The target is a cupin type-2 domain-containing protein from Christensenella hongkongensis, or possibly one domain of it. Its binding site combines exposed beta strands with neighboring loops, and the binder is a nanobody.

Target sequence: MQYGIPIPVSSVKADEFGDAQLYACGETDQLSFGVLELPVGKTAGYDAGHKNADEIFYVISGEAVLTYPTTEETVHLKTDDFTLVHRDIPHIVSNPGDGALKFLYATCATRD

Starting nanobody: EVQLVESGGGLVQAGGSLRLSCVASGIDISNHPMAWYRQPPGNERDWVATIINTDGFYADSVKGRFTVSRDNAKNTLYLQMNSLEPEDTATYYCWDFTVKIWGQGTLVTVSS

The two are predicted to dock like this:
């Protein structure tokens, strides 16, 4: 990953993750981040969680539901909402809204 | 009154199959994330499977053997359990993530 230059998300090759397009925008030894796009009514893949890394989600546009099977909870996010996902927590993102979902994700290694 | 009622449990030999049902009353579950959990005797409750819309997600221990599904016309969630093992012995519960209710459970005993 190159530091200090602008890189458009559109230049990143999307990967499929369930029904989502996942743009893995950057990674260092301490940080990973990208953008996920998910059509209305669709569900992304199963994320088994991130060992020793917390994760932030920030909704750029649309609505998201995070489903947490192991803690029996859901969290609903609207545009401009963010949330923290604790390390090692499996989760699934779905789009119950009426338009496309776009959000930023970032994971950060735990501190000593 | 909102209820989830599980059924279909019983005694089965290893290698056998069972289908569990969870009938909802007082709510329409067709757009709710739903899940199956199980509690082995003397142990904590474990996640088994989650359904979001038509997409099923599974714990590693049951992947390829169990299938979660629902019939919206019958307001019913199913768990098809194939290739049963003694380790699958547990009380099985259904869970509705939206209204946050449990069923009463149905006991599955798998004999060797």
């Amino acid at each position: 990953m190159q530091y200090g230059i602008p890189i458009p998300v559109s230049s990143v090759k999307a990967d499929e993750f369930g029904d989502a397009q996942l743009y893995a925008c950057g990674e260092t030894d301490q940080l990973s981040f990208g953008v996920l796009e998910l059509p209305v009514g669709k569900t992304a893949g199963y994320d088994a969680g991130h060992k020793n890394a917390d994760e932030i989600f920030y909704v750029i546009s649309g609505e998201a539901v995070l489903t947490y099977p192991t803690t029996e909870e859901t969290v609903h996010l609207k545009t401009d909402d963010f949330t923290l996902v604790h390390r090692d927590i499996p989760h699934i993102v779905s789009n119950p809204g009426d338009g496309a979902l776009k959000f930023l994700y970032a994971t950060c290694a735990t501190r000593d | 009154e909102v209820q989830l009622v599980e059924s279909g449990g019983g005694l089965v030999q290893a290698g056998g199959s069972l289908r569990l049902s969870c009938v909802a009353s007082g709510i329409d579950i067709s757009n709710h994330p739903m899940a199956w959990y199980r509690q082995p005797p003397g142990n904590e409750r474990d996640w088994v499977a989650t359904i979001i819309n038509t997409d099923g997600f599974y714990a590693d221990s049951v992947k390829g053997r169990f299938t979660v599904s629902r019939d919206n016309a019958k307001n019913t969630l199913y768990l098809q359990m194939n290739s049963l093992e003694p380790e699958d012995t547990a009380t099985y519960y259904c869970w509705d993530f939206t209204v946050k209710i449990w069923g009463q459970g149905t006991l599955v005993t798998v004999s060797s």

Numbering runs sequentially along each chain, not by an antibody scheme. The target's strands contribute Thr67, Tyr68, Glu72 to Thr74, His76, Ile92, Ser94 and Asn95, and its loops add Asp19, Gly41 to Tyr46, Pro69, Thr70 and Pro96. All structures here are modeled, so every effect on binding is computed rather than measured. Mutations are always in the nanobody, and each mutant is compared with its parent, the best design so far.

What happens when Ile52 in CDR2 changes to Leu?

Prediction: The mutation is predicted to weaken binding greatly. Ile52 rests against the target's Thr43, Thr67 and Ile92, whereas the mutant has no reliable pose. Leucine is equally large but branches farther from the backbone, so shape may matter here.

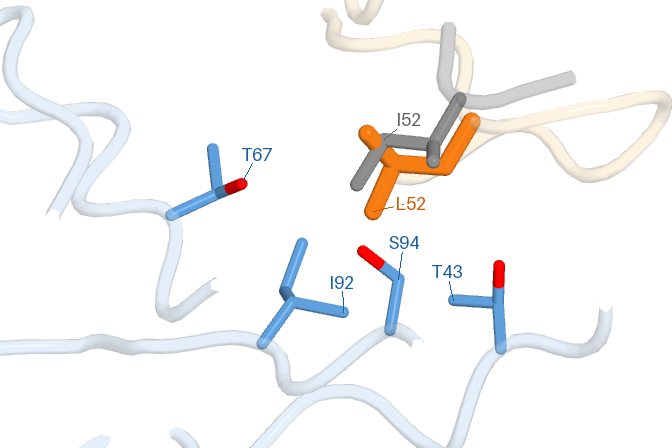
Ile52 to Leu near Thr43, Thr67 and Ile92, with the old side chain gray, the new one orange and target residues blue. Dashes in these pictures mark polar contacts in a single prediction; the discussion ignores those that don't recur across predictions.

How do Pro33 to Ser in CDR1, with Thr50 to Gly and Phe57 to Leu in CDR2, affect binding?

Prediction: Predicted affinity decreases sharply, and no convincing complex forms. Pro33 and Thr50 only graze the target, but Phe57 lies against its Thr43, Tyr46 and Ile92. Losing that ring is a plausible cause, though the mutations cannot be separated.

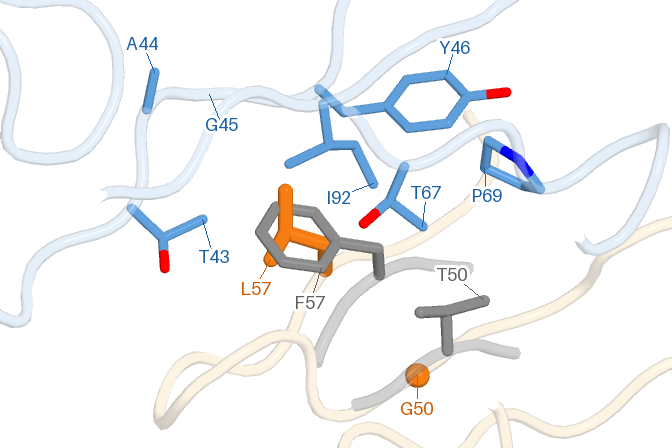
Phe57 to Leu and Thr50 to Gly near target Tyr46, Pro69 and Ile92.

What about Thr50 to Phe, Phe57 to Gly and, in CDR3, Trp95 to Arg?

Prediction: This mutant is predicted to bind far more weakly and cannot be placed with confidence. It gives up both the Phe57 ring and Trp95, which packs against target Glu72 and hydrogen bonds to its backbone. A new ring at position 50 does not compensate.

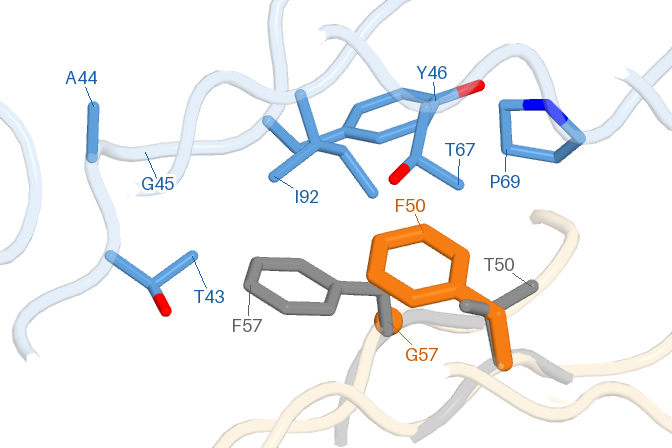
Phe57 to Gly and Thr50 to Phe, overlaid on the parent's pose near target Tyr46, Pro69 and Ile92.

What does Asn53 to Phe in CDR2 do?

Prediction: It is predicted to strengthen binding. Asn53 offers a hydrogen bond to the backbone of target Gly41, while phenylalanine spreads across Gly41, Lys42, Asn95 and Pro96. Covering this surface probably outweighs an exposed hydrogen bond, for which water competes. The nanobody's Lys100 also gains a salt bridge to target Glu73. This mutant becomes the parent.

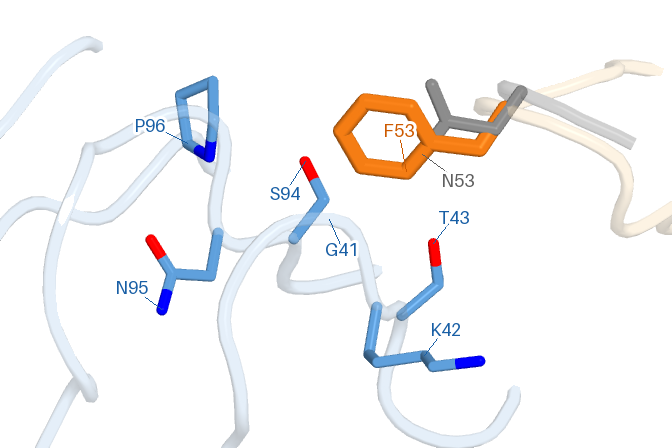
Asn53 to Phe near target Gly41, Lys42, Asn95 and Pro96.

How does this parent respond to Asp55 to Trp and Phe57 to His in CDR2, plus Lys100 to Asp in CDR3?

Prediction: Predicted affinity decreases steeply, with no dependable pose. Replacing Asp55 removes a negative charge near target Asp19, but Asp100 introduces one where lysine pairs with target Glu73. Histidine is also smaller and more polar than Phe57. Any of the three could contribute.

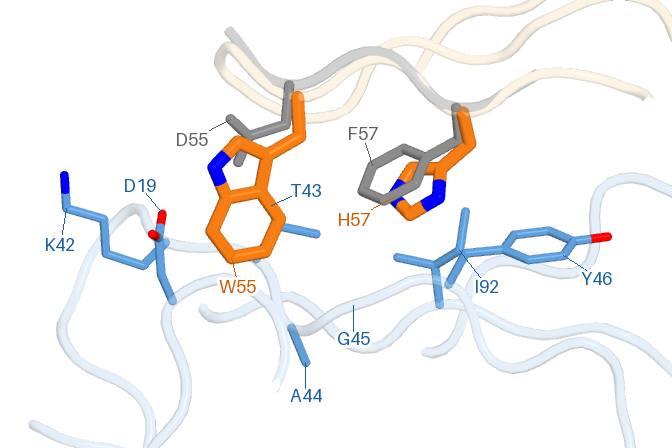
Phe57 to His and Asp55 to Trp, overlaid on the parent's pose near target Asp19, Thr43 and Tyr46.

What does Ile52 to Leu do with Phe53 present?

Prediction: The mutant is predicted to bind more weakly. Leucine keeps isoleucine's contacts with target Thr67 and Ile92 and adds Thr43, but the Lys100 salt bridge disappears. Isoleucine thus fares better in both backgrounds, perhaps through a closer fit.

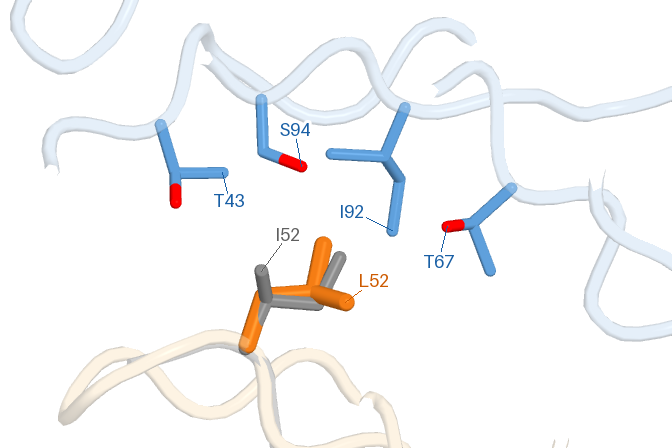
Ile52 to Leu near target Thr43, Thr67 and Ile92.

Suppose Ile52 to Leu accompanies Phe53 to Leu and, in CDR3, Phe97 to Leu. What follows?

Prediction: The combination is predicted to weaken binding severely, leaving no credible pose. Phe97 lies across the target's Thr67, Glu72, Glu73 and Thr74. Leucine is hydrophobic too, but probably cannot replace the broad faces of two rings, and Leu52 is already unfavorable alone.

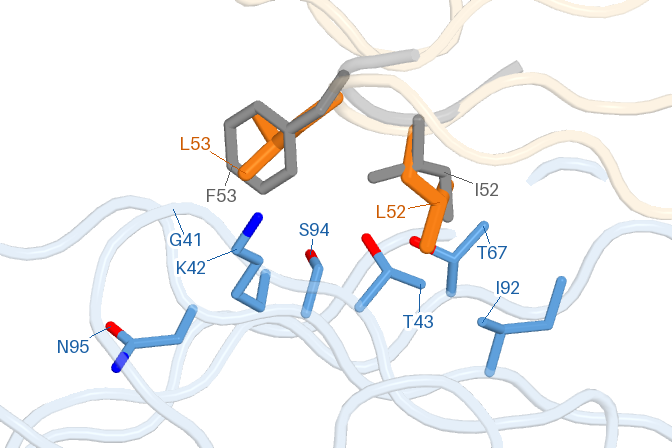
Phe53 to Leu and Ile52 to Leu near target Gly41, Lys42, Thr67 and Ile92.

What results from Phe53 to Asn, Asp55 to Lys and Phe57 to Tyr?

Prediction: Predicted affinity decreases greatly. Yet Lys55 forms a salt bridge with target Asp19, Tyr57 adds a hydrogen bond to the backbone of target Ala44, and Asn53 regains its bond to Gly41. Losing the Phe53 packing probably contributes, but the contacts do not explain the size of the drop.

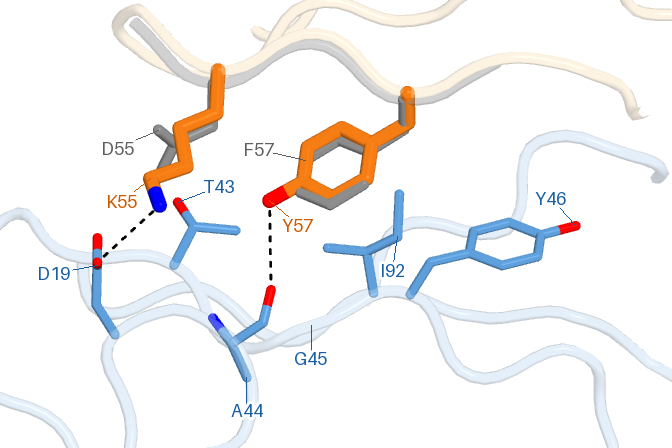
Phe57 to Tyr and Asp55 to Lys near target Asp19, Ala44 and Tyr46.

How does Asp55 to Glu compare?

Prediction: Predicted affinity is essentially unchanged, and the parent keeps Asp55. The longer side chain still holds a negative charge near target Asp19. Elsewhere, Phe53 gains contact with target Thr43 and Lys100 loses its salt bridge.

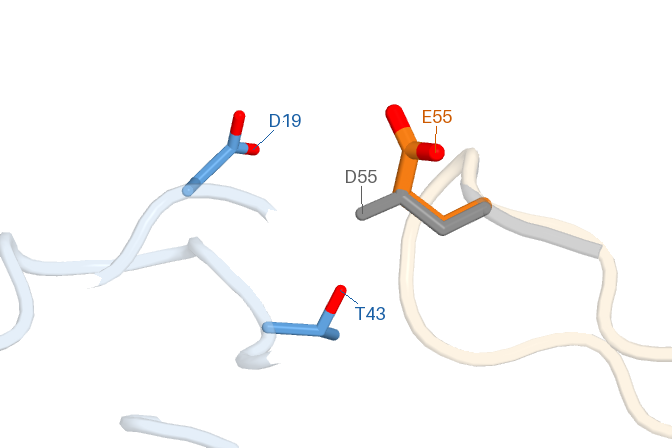
Asp55 to Glu near target Asp19 and Thr43.

What is the effect of Lys100 to His?

Prediction: This mutation is predicted to weaken binding. Histidine, shorter and mostly neutral, makes no lasting target contact, whereas lysine pairs with Glu73. The lost charge may matter, although the Glu55 mutant loses the same bridge without a net penalty.

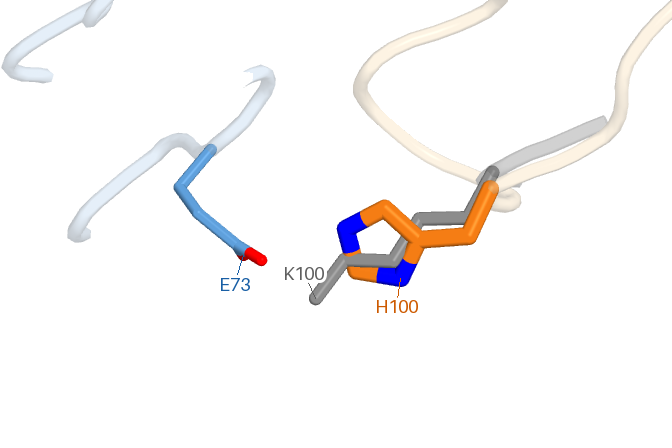
Lys100 to His near target Glu73.

How does the nanobody fare with Phe53 to Arg?

Prediction: It is predicted to bind more weakly. Arginine touches target Gly41 and hydrogen bonds to its backbone, but gives up Lys42, Asn95 and Pro96. As with asparagine, a polar bond seems a poor substitute for the ring's coverage.

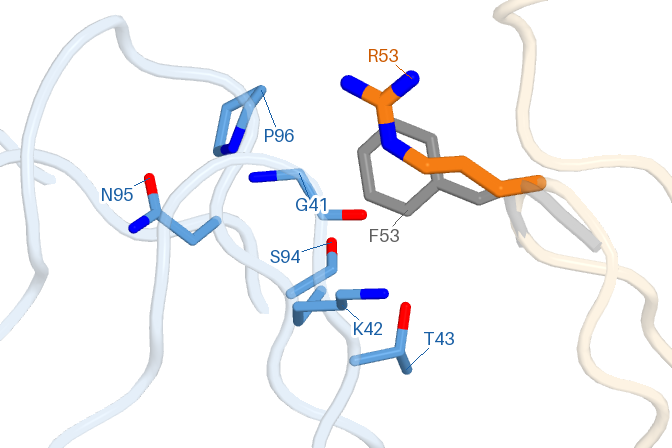
Phe53 to Arg near target Gly41, Lys42, Asn95 and Pro96.

What does Phe57 to Tyr do alone?

Prediction: Predicted affinity decreases. The ring still meets target Tyr46 and Ile92, and tyrosine adds hydrogen bonds to Thr43 and the Ala44 backbone. These contacts do not explain the loss, though stripping water from the hydroxyl may cost more than the bonds return.

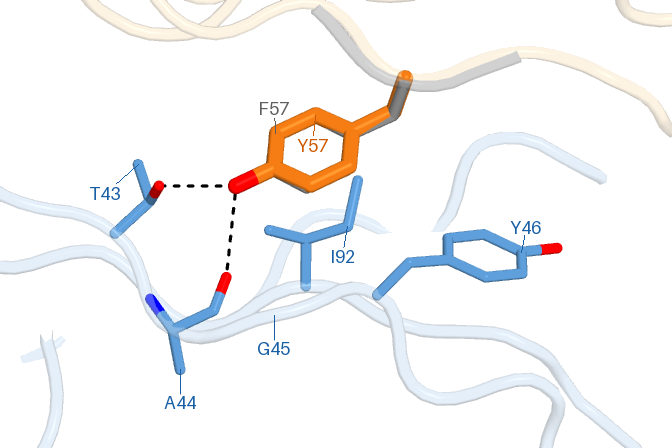
Phe57 to Tyr near target Thr43, Ala44, Tyr46 and Ile92.

And what of Phe97 to Asn?

Prediction: Asparagine is predicted to weaken binding. Of the target residues under the ring, Thr67 and Glu72 to Thr74, it retains only Thr74, and the nanobody's Ile52 also loses Thr67. This strand surface is polar, yet its side-chain carbons apparently suit a broad ring better than a small amide.

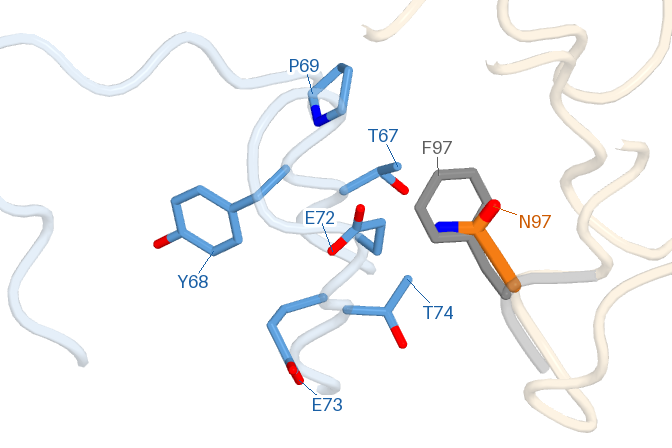
Phe97 to Asn near target Thr67, Glu72, Glu73 and Thr74.

What happens with Thr50 to Val, Phe97 to Tyr and, also in CDR3, Thr98 to Glu?

Prediction: The mutant is predicted to bind more tightly. Valine swaps a hydroxyl for a methyl and settles against target Pro69, which threonine only brushes. Tyr97 preserves the ring's contacts, and Glu98 hydrogen bonds to target His76, where threonine has no steady partner. Framework Trp47 also reaches target Thr70. No single mutation can take the credit, and all three pass into the new parent.

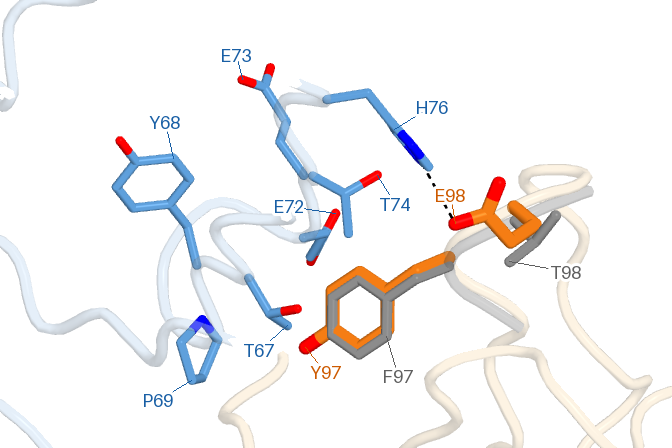
Phe97 to Tyr and Thr98 to Glu near target Thr67, Glu72, Thr74 and His76.

How do Phe53 to Ile, Phe57 to Arg and Tyr97 to Arg affect this parent?

Prediction: Predicted affinity decreases drastically, and no trustworthy pose emerges. Three interface rings vanish together. Arg97 could in principle pair with target Glu72 or Glu73, but any attraction seems insufficient to replace the packing.

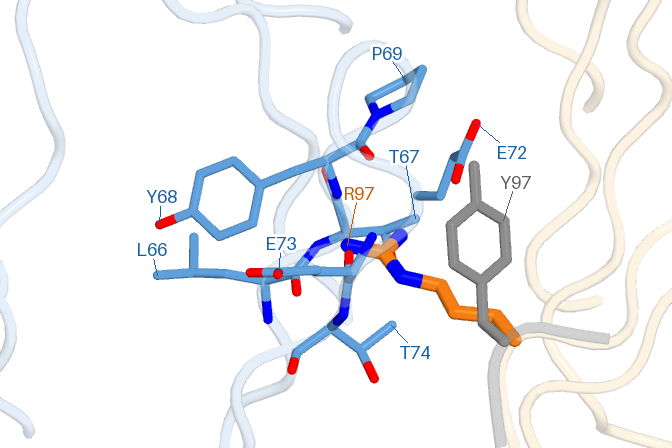
Tyr97 to Arg, overlaid on the parent's pose near target Thr67, Glu72 and Glu73.

What about Pro33 to Ala, Ile52 to Val and Lys100 to Asp?

Prediction: Together they are predicted to weaken binding. The shorter Val52 touches target Thr43 instead of Thr67 and Ile92. Ala33 only skims Thr67, and Asp100 loses lysine's now faint contact with Glu73 and Thr74. The nanobody's Trp95 also loses its hydrogen bond, suggesting a shifted interface without identifying which mutation is responsible.

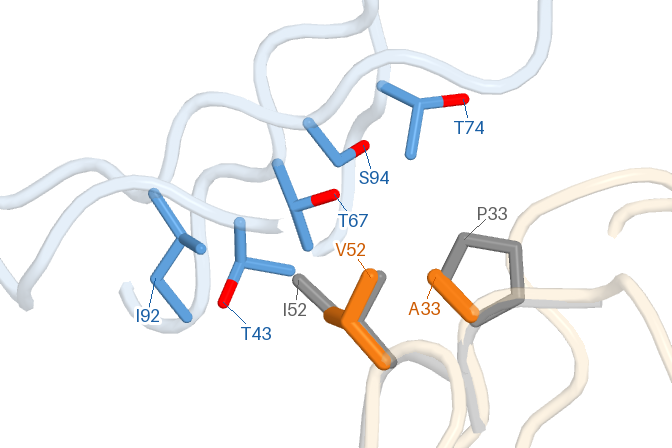
Ile52 to Val and Pro33 to Ala near target Thr43, Thr67 and Ile92.

What does Tyr97 to Trp do?

Prediction: The mutant is predicted to bind more weakly. Tryptophan adds contact with target Pro69 and hydrogen bonds to the backbone of Glu72 and Glu73. However, the nanobody's Trp95 and Glu98 both lose their hydrogen bonds, so the larger ring may gain at its neighbors' expense.

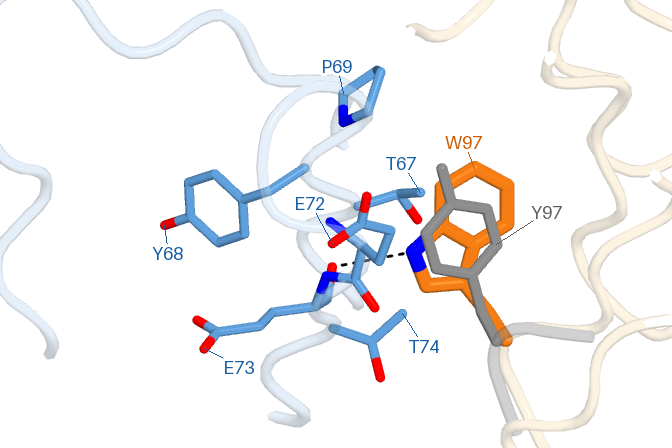
Tyr97 to Trp near target Pro69, Glu72 and Glu73.

What follows from Ile52 to Val, Tyr97 to Arg and Lys100 to Arg?

Prediction: Predicted affinity decreases sharply, with no reliable placement. Arg100 conserves the charge, but the other mutations alter both side chains that pack against target Thr67. Losing that shared support is a possible cause.

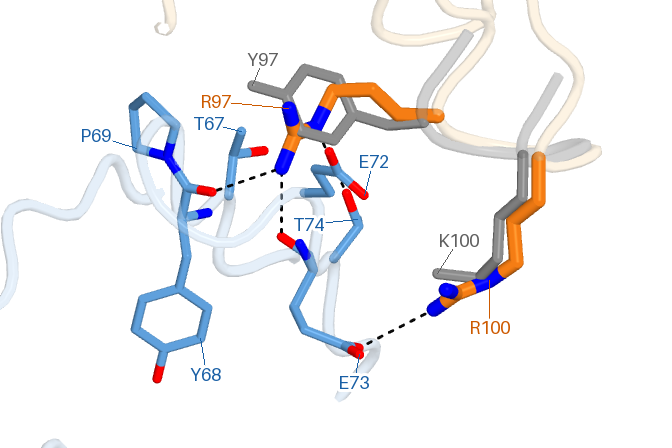
Tyr97 to Arg and Lys100 to Arg near target Thr67, Glu72 and Glu73.

How do Phe57 to Leu, Trp95 to Asn and Glu98 to Arg affect binding?

Prediction: They are predicted to weaken binding greatly, and the pose becomes uncertain. The mutant loses the rings against target Tyr46 and Glu72 and reverses the charge beside His76. The separate costs remain unknown.

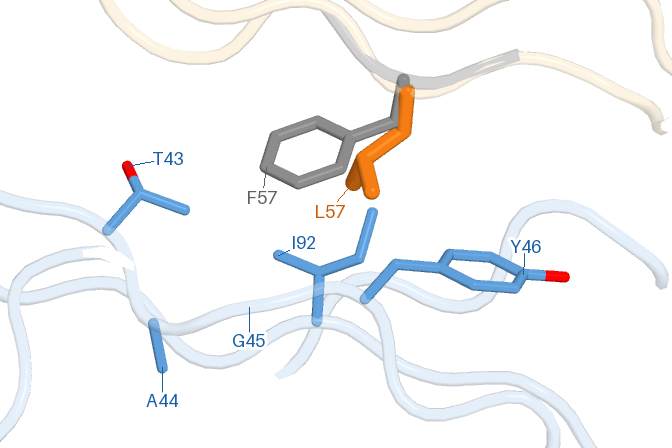
Phe57 to Leu, overlaid on the parent's pose near target Thr43, Tyr46 and Ile92.

The best design carries Thr50 to Val, Asn53 to Phe, Phe97 to Tyr and Thr98 to Glu. It is predicted to bind far more tightly than the starting nanobody, with moderate confidence in the modeled interface.

Final nanobody: EVQLVESGGGLVQAGGSLRLSCVASGIDISNHPMAWYRQPPGNERDWVAVIIFTDGFYADSVKGRFTVSRDNAKNTLYLQMNSLEPEDTATYYCWDYEVKIWGQGTLVTVSS

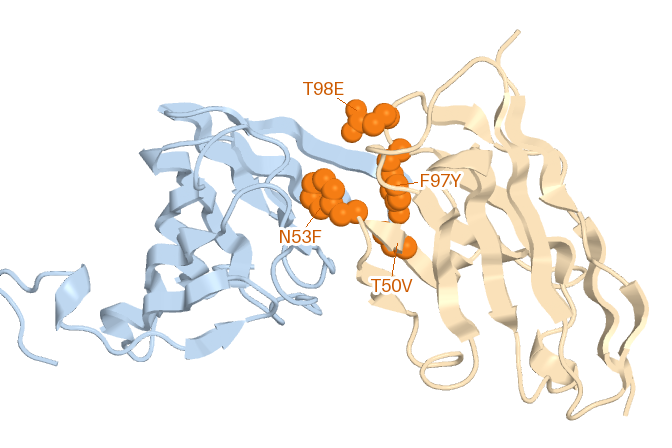
The final complex, with the target pale blue, the nanobody pale orange and the mutated side chains as orange spheres.

Against this target, the predictions favor well-fitted aromatic and hydrophobic side chains. In CDR2, they favor Phe53 over the target's Gly41, Lys42, Asn95 and Pro96, Phe57 against its Thr43, Tyr46 and Ile92, and Ile52 against its Thr67 and Ile92. In CDR3, position 97 suits phenylalanine or tyrosine across the target strands, while Trp95 holds target Glu72. Val50 and Glu98 suit target Pro69 and His76, though they are tested only together with Tyr97. Framework Tyr37, Trp47 and Trp102, never varied, add packing around target Tyr46, Pro69 and Glu72.

The predictions argue against leucine at 52, asparagine or arginine at 53, tyrosine at 57, asparagine or tryptophan at 97, histidine at 100, and removing several rings at once. Extra hydrogen bonds or salt bridges do not by themselves raise predicted affinity, so the models favor preserving the packing first and adding polar contacts around it.